Side-chain changes in a minibinder against a GNAT family N-acetyltransferase

The target was a GNAT family N-acetyltransferase from Enterobacterales. Its binding site spanned several strands, with adjoining helices and loops.

Target sequence: MKQLSKYIELYRPPHLHLRIQDEADAPDIFTLVQSEQQRLSQTLPWPMSVRHQNDTLNTIKQNRQLFAQGTSAVYVIRWDGKIAGIVGFNTIDGDEAVIGYWIASAFEGKSVAYNAVSALVDWYAKEGELKTFIIKCSVENPRSNRLAQRLGFYFHHLEPQGEKIGQRFLDQNIYYYSPSDKSAG

Starting 93-residue minibinder: GKIIEKPDGQVIFLVNKKDILEEKENLLKFRLAGSTFIVKLKGEEGVIHKYKKDPDRYPPNEQYLVTRDQIKDVSDLILIIKAQKVTSQFSAQ

This is the structural model for those sequences.
């Protein structure tokens, strides 16, 4: 990332606000993760390790270091002013990025994740920084797989044992999307 | 070579110099434990990306924080890298 200031915050009216995760977010994010821990842990490897607010704070500090290096960008989703979850790029490598997200159960309708990911992709693609976007979905998570397909991502390959949750290894479907390839002619 | 993971998230890479594929002032690429690792430095700070498959065709699988002074040339045969595993990764829910 050459100029980080333009990637700090995005408003997409009427509902969506994305802002780079900050240390001040730690109490609210920790509380939300704790209240969602069992549900999130079914498909994600990290929630069971979040036991204290300081775990969340340290994660935010790491994410901010990676953002400064141009290798990650993690946003708090606010929907109508309320924290609804997290979306961002786990990794940014050249002009490619791997997307991740989770949505709080109170905001599980089909449009928060769709709108947040769509907005993030459009934002970074329009600015010319990123050309290819990647979503990794557990094969056991049909909602996530359907969302990738709805967003226009195409299946690229299966990653055997792509993620470990507790003592289990989960296979992942790896989806790719390149917005510049949508030229209508 | 060998990777040592500690409970606090510290990771030590013991890299055989014969397995270094590319080495520049701000870039180090090496094979270790069946994976390819690419270290990129910006000033004193950097990131290591782990690739289970060809980095030209597939995204990284893991990420680590590193600083320049944690890349230690200990002999003609061995390079030691001390890094911190990034614990904030998330996949699509």
């Amino acid at each position: 990332m050459k100029q980080l200031s333009k990637y700090i915050e995005l408003y997409r009216p009427p509902h969506l606000h994305l802002r780079i995760q900050d240390e001040a977010d730690a109490p609210d994010i920790f509380t939300l993760v704790q209240s969602e821990q069992q549900r999130l842990s079914q498909t994600l490897p990290w929630p069971m390790s979040v036991r204290h607010q300081n775990d969340t704070l340290n994660t935010i500090k790491q994410n901010r270091q990676l953002f400064a290096q141009g290798t990650s960008a993690v946003y708090v989703i606010r929907w109508d002013g309320k924290i609804a979850g997290i979306v961002g790029f786990n990794t940014i490598d050249g002009d490619e990025a791997v997307i991740g997200y989770w949505i709080a159960s109170a905001f599980e309708g089909k449009s928060v994740a769709y709108n947040a990911v769509s907005a993030l992709v459009d934002w970074y693609a329009k600015e010319g920084e990123l050309k290819t976007f990647i979503i990794k979905c557990s094969v056991e998570n049909p909602r996530s797989n359907r969302l990738a397909q709805r967003l226009g991502f195409y299946f690229h390959h299966l990653e055997p044992q792509g993620e470990k949750i507790g003592q289990r290894f989960l296979d992942q479907n790896i989806y790719y999307y390149s917005p510049s390839d949508k030229s209508a002619g | 070579g060998k990777i040592i993971e500690k409970p606090d998230g510290q990771v030590i890479f013991l890299v055989n110099k014969k397995d270094i594929l590319e080495e520049k002032e701000n870039l180090l690429k090496f094979r270790l434990a069946g994976s390819t690792f690419i270290v990129k430095l910006k000033g004193e700070e950097g990131v290591i990306h782990k690739y289970k498959k060809d980095p030209d065709r597939y995204p990284p699988n893991e990420q680590y924080l590193v600083t320049r002074d944690q890349i230690k040339d200990v002999s003609d045969l061995i390079l030691i890298i001390k890094a911190q595993k990034v614990t904030s990764q998330f996949s699509a829910q």

All structures and binding effects described here were predicted by a model, and experiments might show otherwise. Each variant was made from the best design so far and compared with it. Changes always refer to the binder.

The first variant, Y51→R, ranked far better than the start and was kept. On a binder strand, tyrosine had hydrogen-bonded to target D93, whereas arginine formed salt bridges with both D93 and E96. A positive charge probably suited this acidic patch.

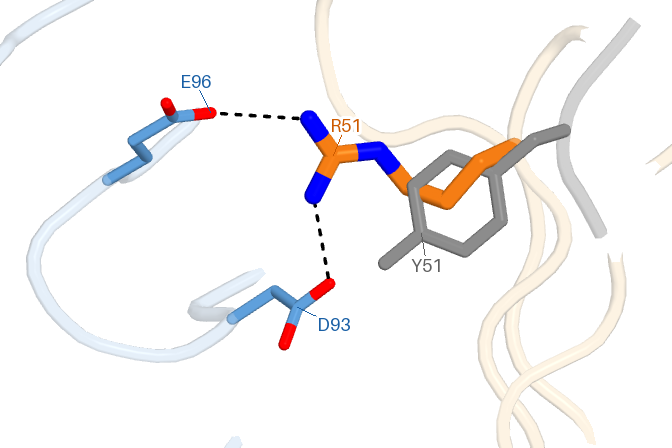
Y51→R beside target D93 and E96, with the old side chain gray, the new one orange and target residues blue. These views use one predicted model apiece and draw its polar contacts as dashes; the text follows the consensus of the predictions, so the two can differ.

Q93→T, at the binder's C-terminus, ranked lower and was dropped. Glutamine had rested against target W102. Threonine lay against target T43 and L44 instead, keeping the backbone hydrogen bond to N141. The new contacts apparently did not make up for leaving the aromatic ring.

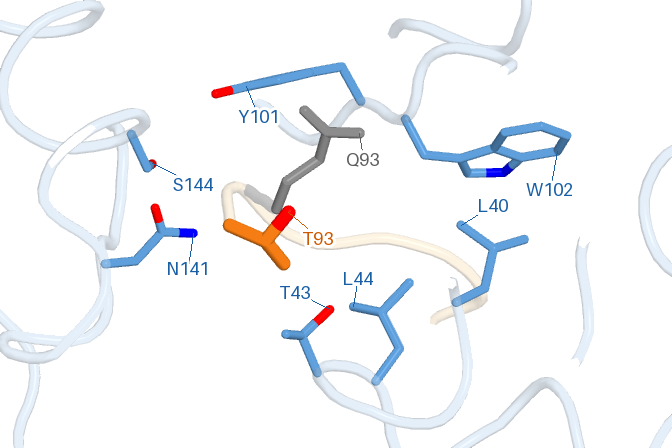
Q93→T with target T43, L44, W102 and N141.

F90→I, in the binder's C-terminal loop, was predicted to strengthen binding and was carried forward. Both side chains sat against target V74, I86, G88, N90, G100 and Y101, but isoleucine added contact with V87 and a backbone hydrogen bond to N90. Binder S88 and Q93 also gained hydrogen bonds, suggesting that the smaller, branched residue let the loop settle better on this largely nonpolar surface.

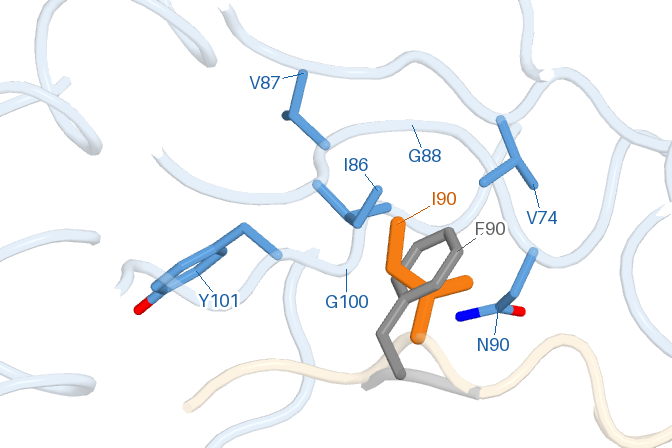
F90→I among target V74, I86, V87, N90 and Y101.

The loop change P59→V ranked worse and was discarded. Valine retained proline's contacts with target I134 and K136 but not H157, and binder R51 lost its bridge to target E96. Proline's rigid ring may have helped hold the loop in place.

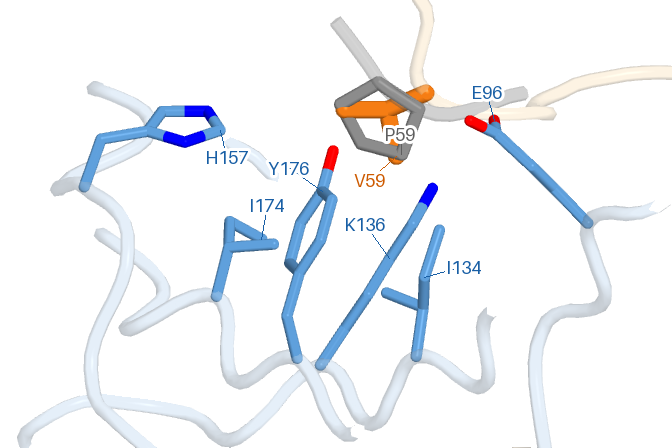
P59→V near target E96, I134, K136 and H157.

A variant combining G46→A, H49→S, Q89→S and I90→F ranked far lower and was rejected. Previously, binder G46 had grazed target Q69, binder H49 had touched target T71 and D93, binder Q89 had met target W46 and T59, and binder I90 had occupied the nonpolar patch. The variant could not be placed reliably on the target, so no new contacts were available to explain the result.

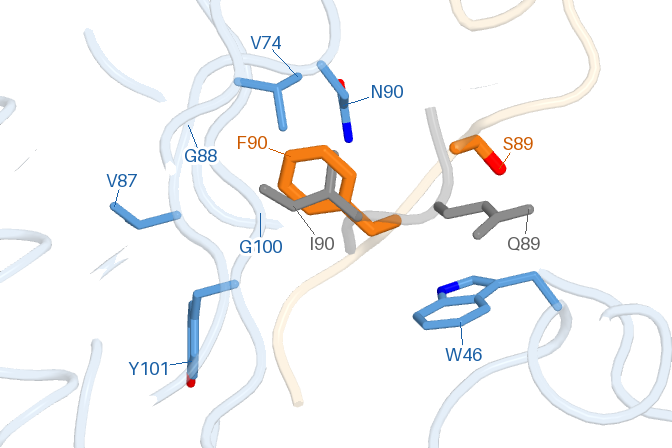
I90→F and Q89→S with target W46, V74, N90 and Y101.

Together, E45→R, H49→N, K52→R and S91→D were predicted to impair binding greatly, and none was kept. Binder R45 lay more firmly against target Q65, while binder N49 lost histidine's contact with target T71. Position 52 kept its salt bridge to target E159, and position 91 its backbone pairing with target Y101. These modest shifts did not readily explain so large a decline.

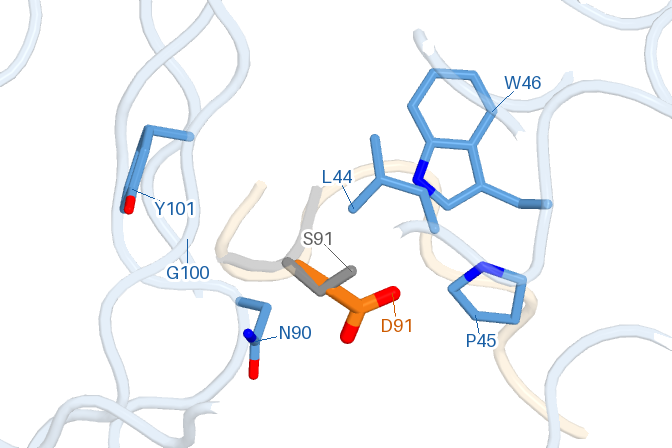
S91→D near target L44, W46 and Y101.

H49→F, K52→R, T87→M and I90→L ranked worse as a group and were set aside. Phenylalanine added contact with target T91, and the contacts at positions 52 and 87 were unchanged. Leucine lost isoleucine's contacts with target V87 and Y101, and binder S88 lost its bond to target N63. Leucine's different branching may have fitted less well, though it was not tested alone.

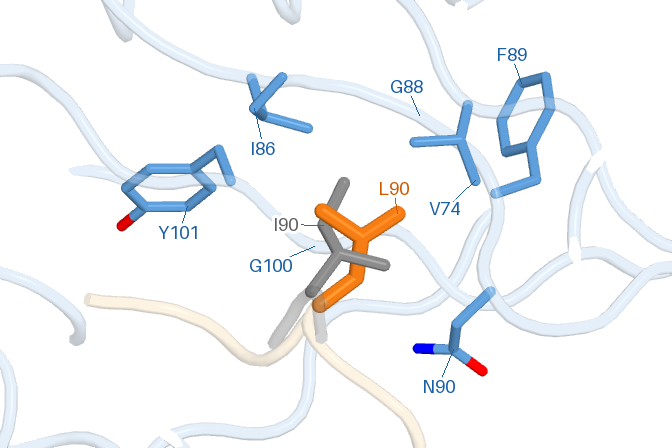
I90→L among target V74, I86, N90 and Y101.

Pairing R51→Y with S88→T gave a variant that ranked higher and became the best design so far. Threonine kept serine's backbone bond to target N63 and its contact with N90, adding packing against N63 and a hydrogen bond to N90. The restored tyrosine traded the salt bridges to target D93 and E96 for a hydrogen bond to D93. Since arginine had earlier outperformed tyrosine, threonine was the likelier source of the gain, although this pair did not isolate it.

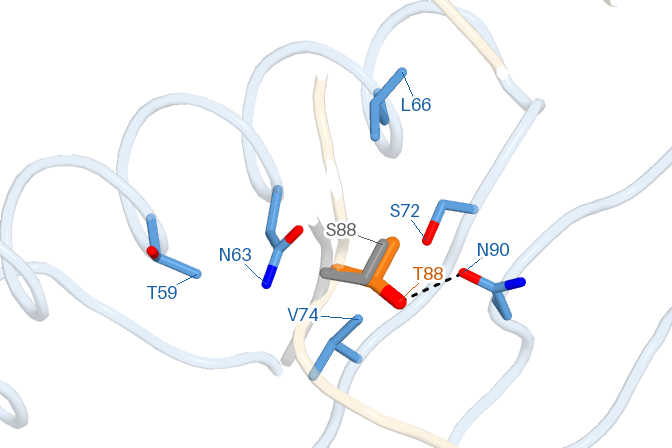
S88→T beside target N63, L66 and N90.

K52→R alone left the ranking about the same and was not adopted. Lysine had no lasting target contact in this design, while arginine reached target E159 with a salt bridge and the backbone of Q161 with a hydrogen bond. Such polar contacts may gain little over interactions with water.

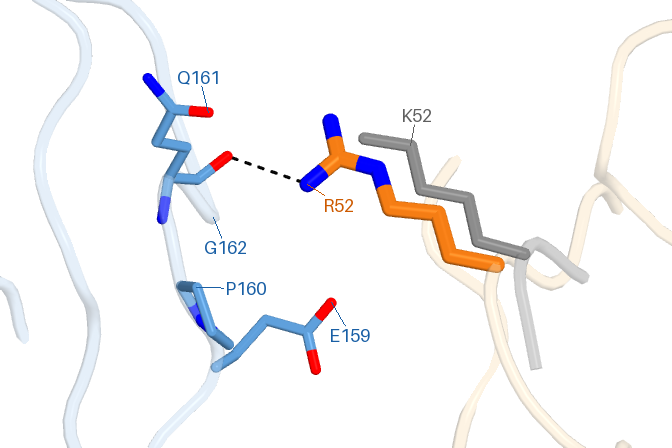
K52→R near target E159, Q161 and G162.

L77→G was predicted to weaken binding and was not retained. Neither residue at this loop position made steady contact with the target, so the effect was presumably indirect. Glycine may have loosened the binder, whose T88 lost its hydrogen bond to target N90.

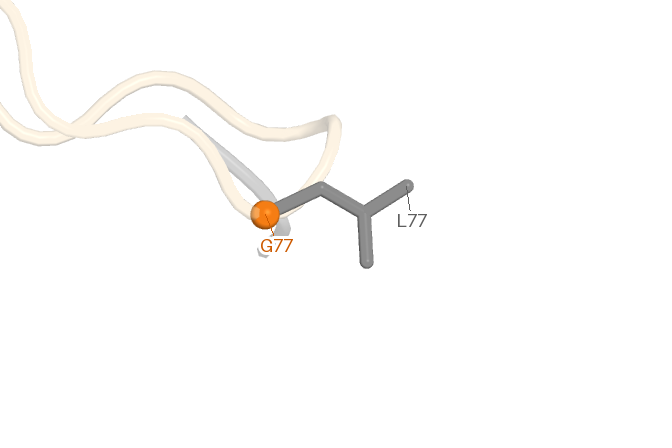
L77→G, with no target residue close enough to be drawn.

The combination of H49→Q, K52→R, I80→V and Q93→V ranked better, and all four were carried forward. Binder Q49 hydrogen-bonded to the backbone of target I92, which histidine had only brushed, and binder R52 bonded to the backbone of target G162. Position 80 stayed out of the interface. The terminal residue left target T43, W102 and I103 to nestle against Y101, C137 and S144, pairing its backbone with those of target K136 and S138. A small nonpolar side chain plausibly suited this new seat, but the gain could not be assigned to one change.

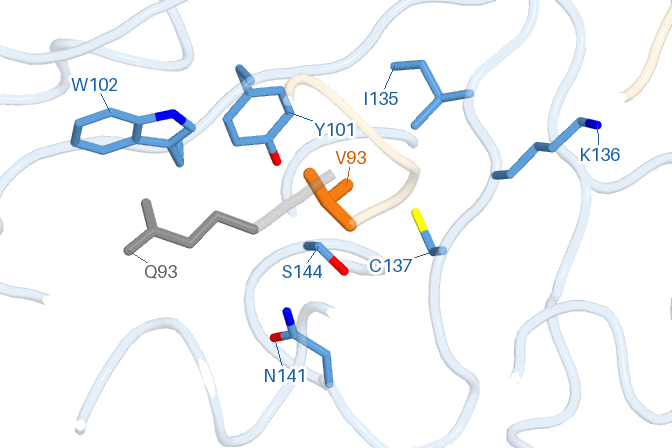
Q93→V with target Y101, W102, K136, C137 and S144.

With P60→S, T88→L, Q89→M and V93→H, the design ranked far worse, and the changes were abandoned. Serine replaced proline's packing against target T91 and D93 with a backbone bond to T91. Leucine and methionine gave up the hydrogen bonds to target N90 and T59, respectively, and histidine only skimmed the site valine had occupied. Any of these losses could have contributed.

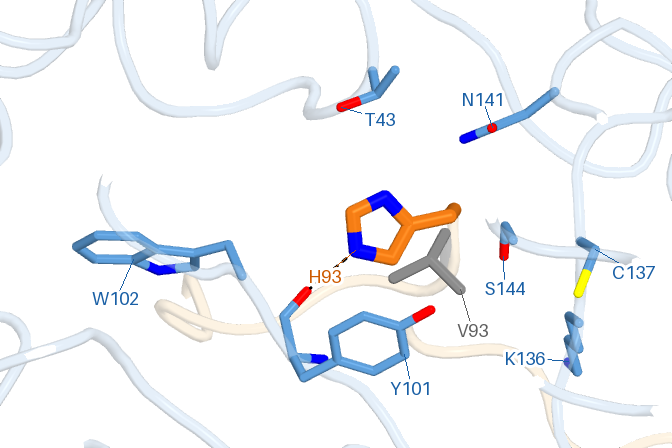
V93→H near target Y101, K136, C137 and S144.

On its own, T88→S ranked far lower, so threonine stayed. Serine preserved the hydrogen bonds to target N63 and N90 but no longer packed against N90, and binder K42, Q63 and V86 each lost a contact. Because the two residues differ only by a methyl group, that group probably mattered for packing or for the loop's shape.

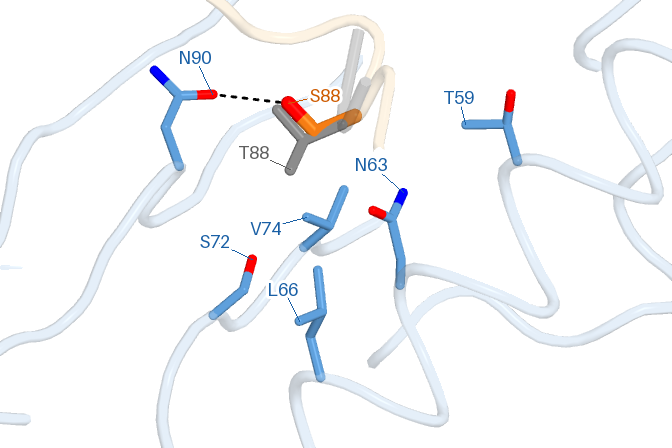
T88→S beside target N63, V74 and N90.

T88→S together with V93→Q was predicted to weaken binding sharply and was rejected. Serine kept only the hydrogen bond to target N90. Glutamine returned to target T43, W102 and I103, giving up the backbone pairing with K136 and S138. As T88→S had already caused a large decline alone, glutamine's share remained unclear.

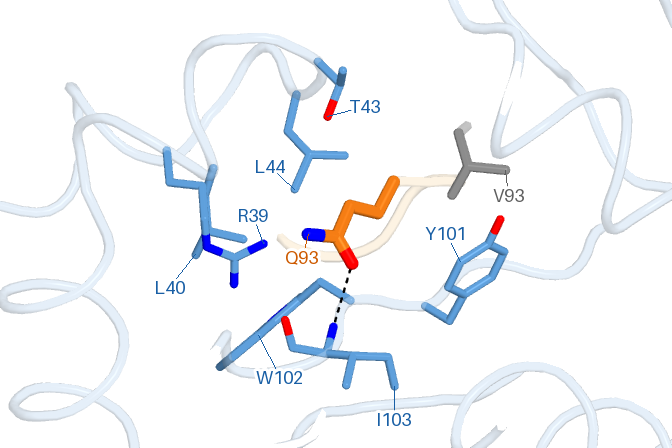
V93→Q with target T43, Y101, W102 and I103.

A variant carrying R52→M, R57→K, L65→A and A92→R ranked far worse and was dropped. Methionine lost the bond to target G162, and lysine lost a faint contact with target Y176. Alanine scarcely reached the target helix where leucine had covered Q62, Q65 and L66. Binder R92, replacing a loosely engaged alanine, bridged to target E163 but also approached the positive K136. Lost packing and charge repulsion were both plausible causes.

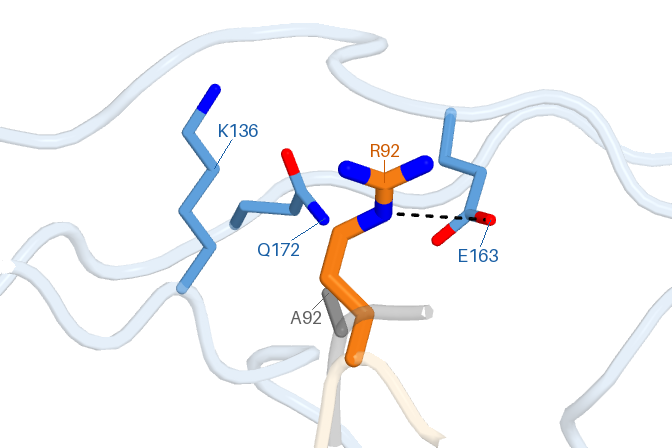
A92→R among target K136, E163 and Q172.

K6→F, Q63→K, D76→E and V93→N jointly ranked far lower and were not kept. Positions 6 and 76 made no steady target contact before or after. Binder K63 retained most of glutamine's hydrogen bonds but lost the one to the side chain of target T71. Asparagine shifted to target L44, keeping only the backbone bond to N141 from valine's contacts. Displacement of the terminus may have contributed, though it was not isolated.

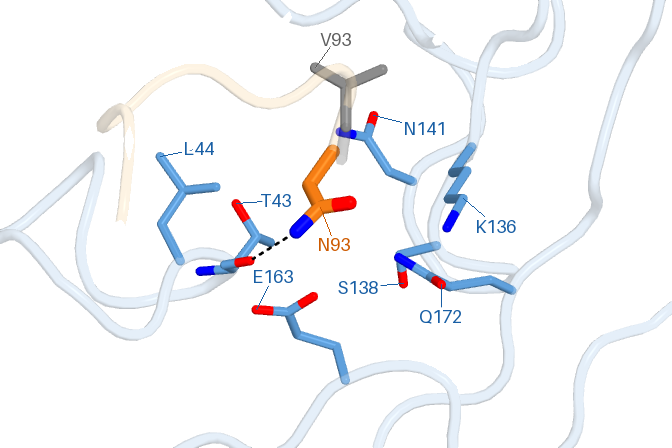
V93→N near target L44, K136, S138 and N141.

The best design overall carried H49→Q, K52→R, I80→V, S88→T, F90→I and Q93→V. It ranked far better than the start, and its interface was predicted with confidence.

Final sequence: GKIIEKPDGQVIFLVNKKDILEEKENLLKFRLAGSTFIVKLKGEEGVIQKYRKDPDRYPPNEQYLVTRDQIKDVSDLILVIKAQKVTTQISAV

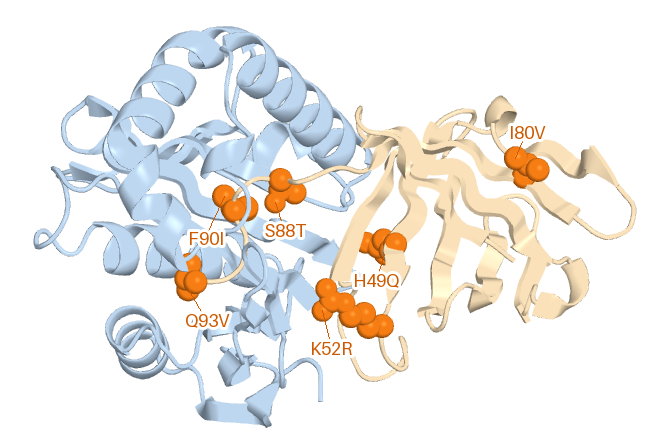
The whole final complex, with the target pale blue, the binder pale orange and side chains that differ from the start as orange spheres.

For this target, the predictions favored a closely fitted C-terminal binder loop with compact, β-branched side chains. Single changes supported threonine at position 88, against target N63 and N90, and isoleucine at 90, on the patch around target V74 and I86. Valine at 93, against target Y101, C137 and S144, was favored only as part of a group. Elsewhere, proline was preferred to valine at 59, beside target I134. Arginine at 51 suited target D93 and E96 when tested alone, although the best design had tyrosine there. That design also retained binder L65 against the target helix, binder P60 against target T91, and the hydrogen-bonding binder residues Q63 and Q89, none of which was varied alone.

The predictions disfavored serine at binder position 88, phenylalanine at 90, threonine at 93 and glycine at 77, even though that position lay outside the interface. Less certainly, combined changes argued against leucine at 90, histidine or asparagine at 93, a shortened side chain at 65, and a positive charge at 92 beside target K136.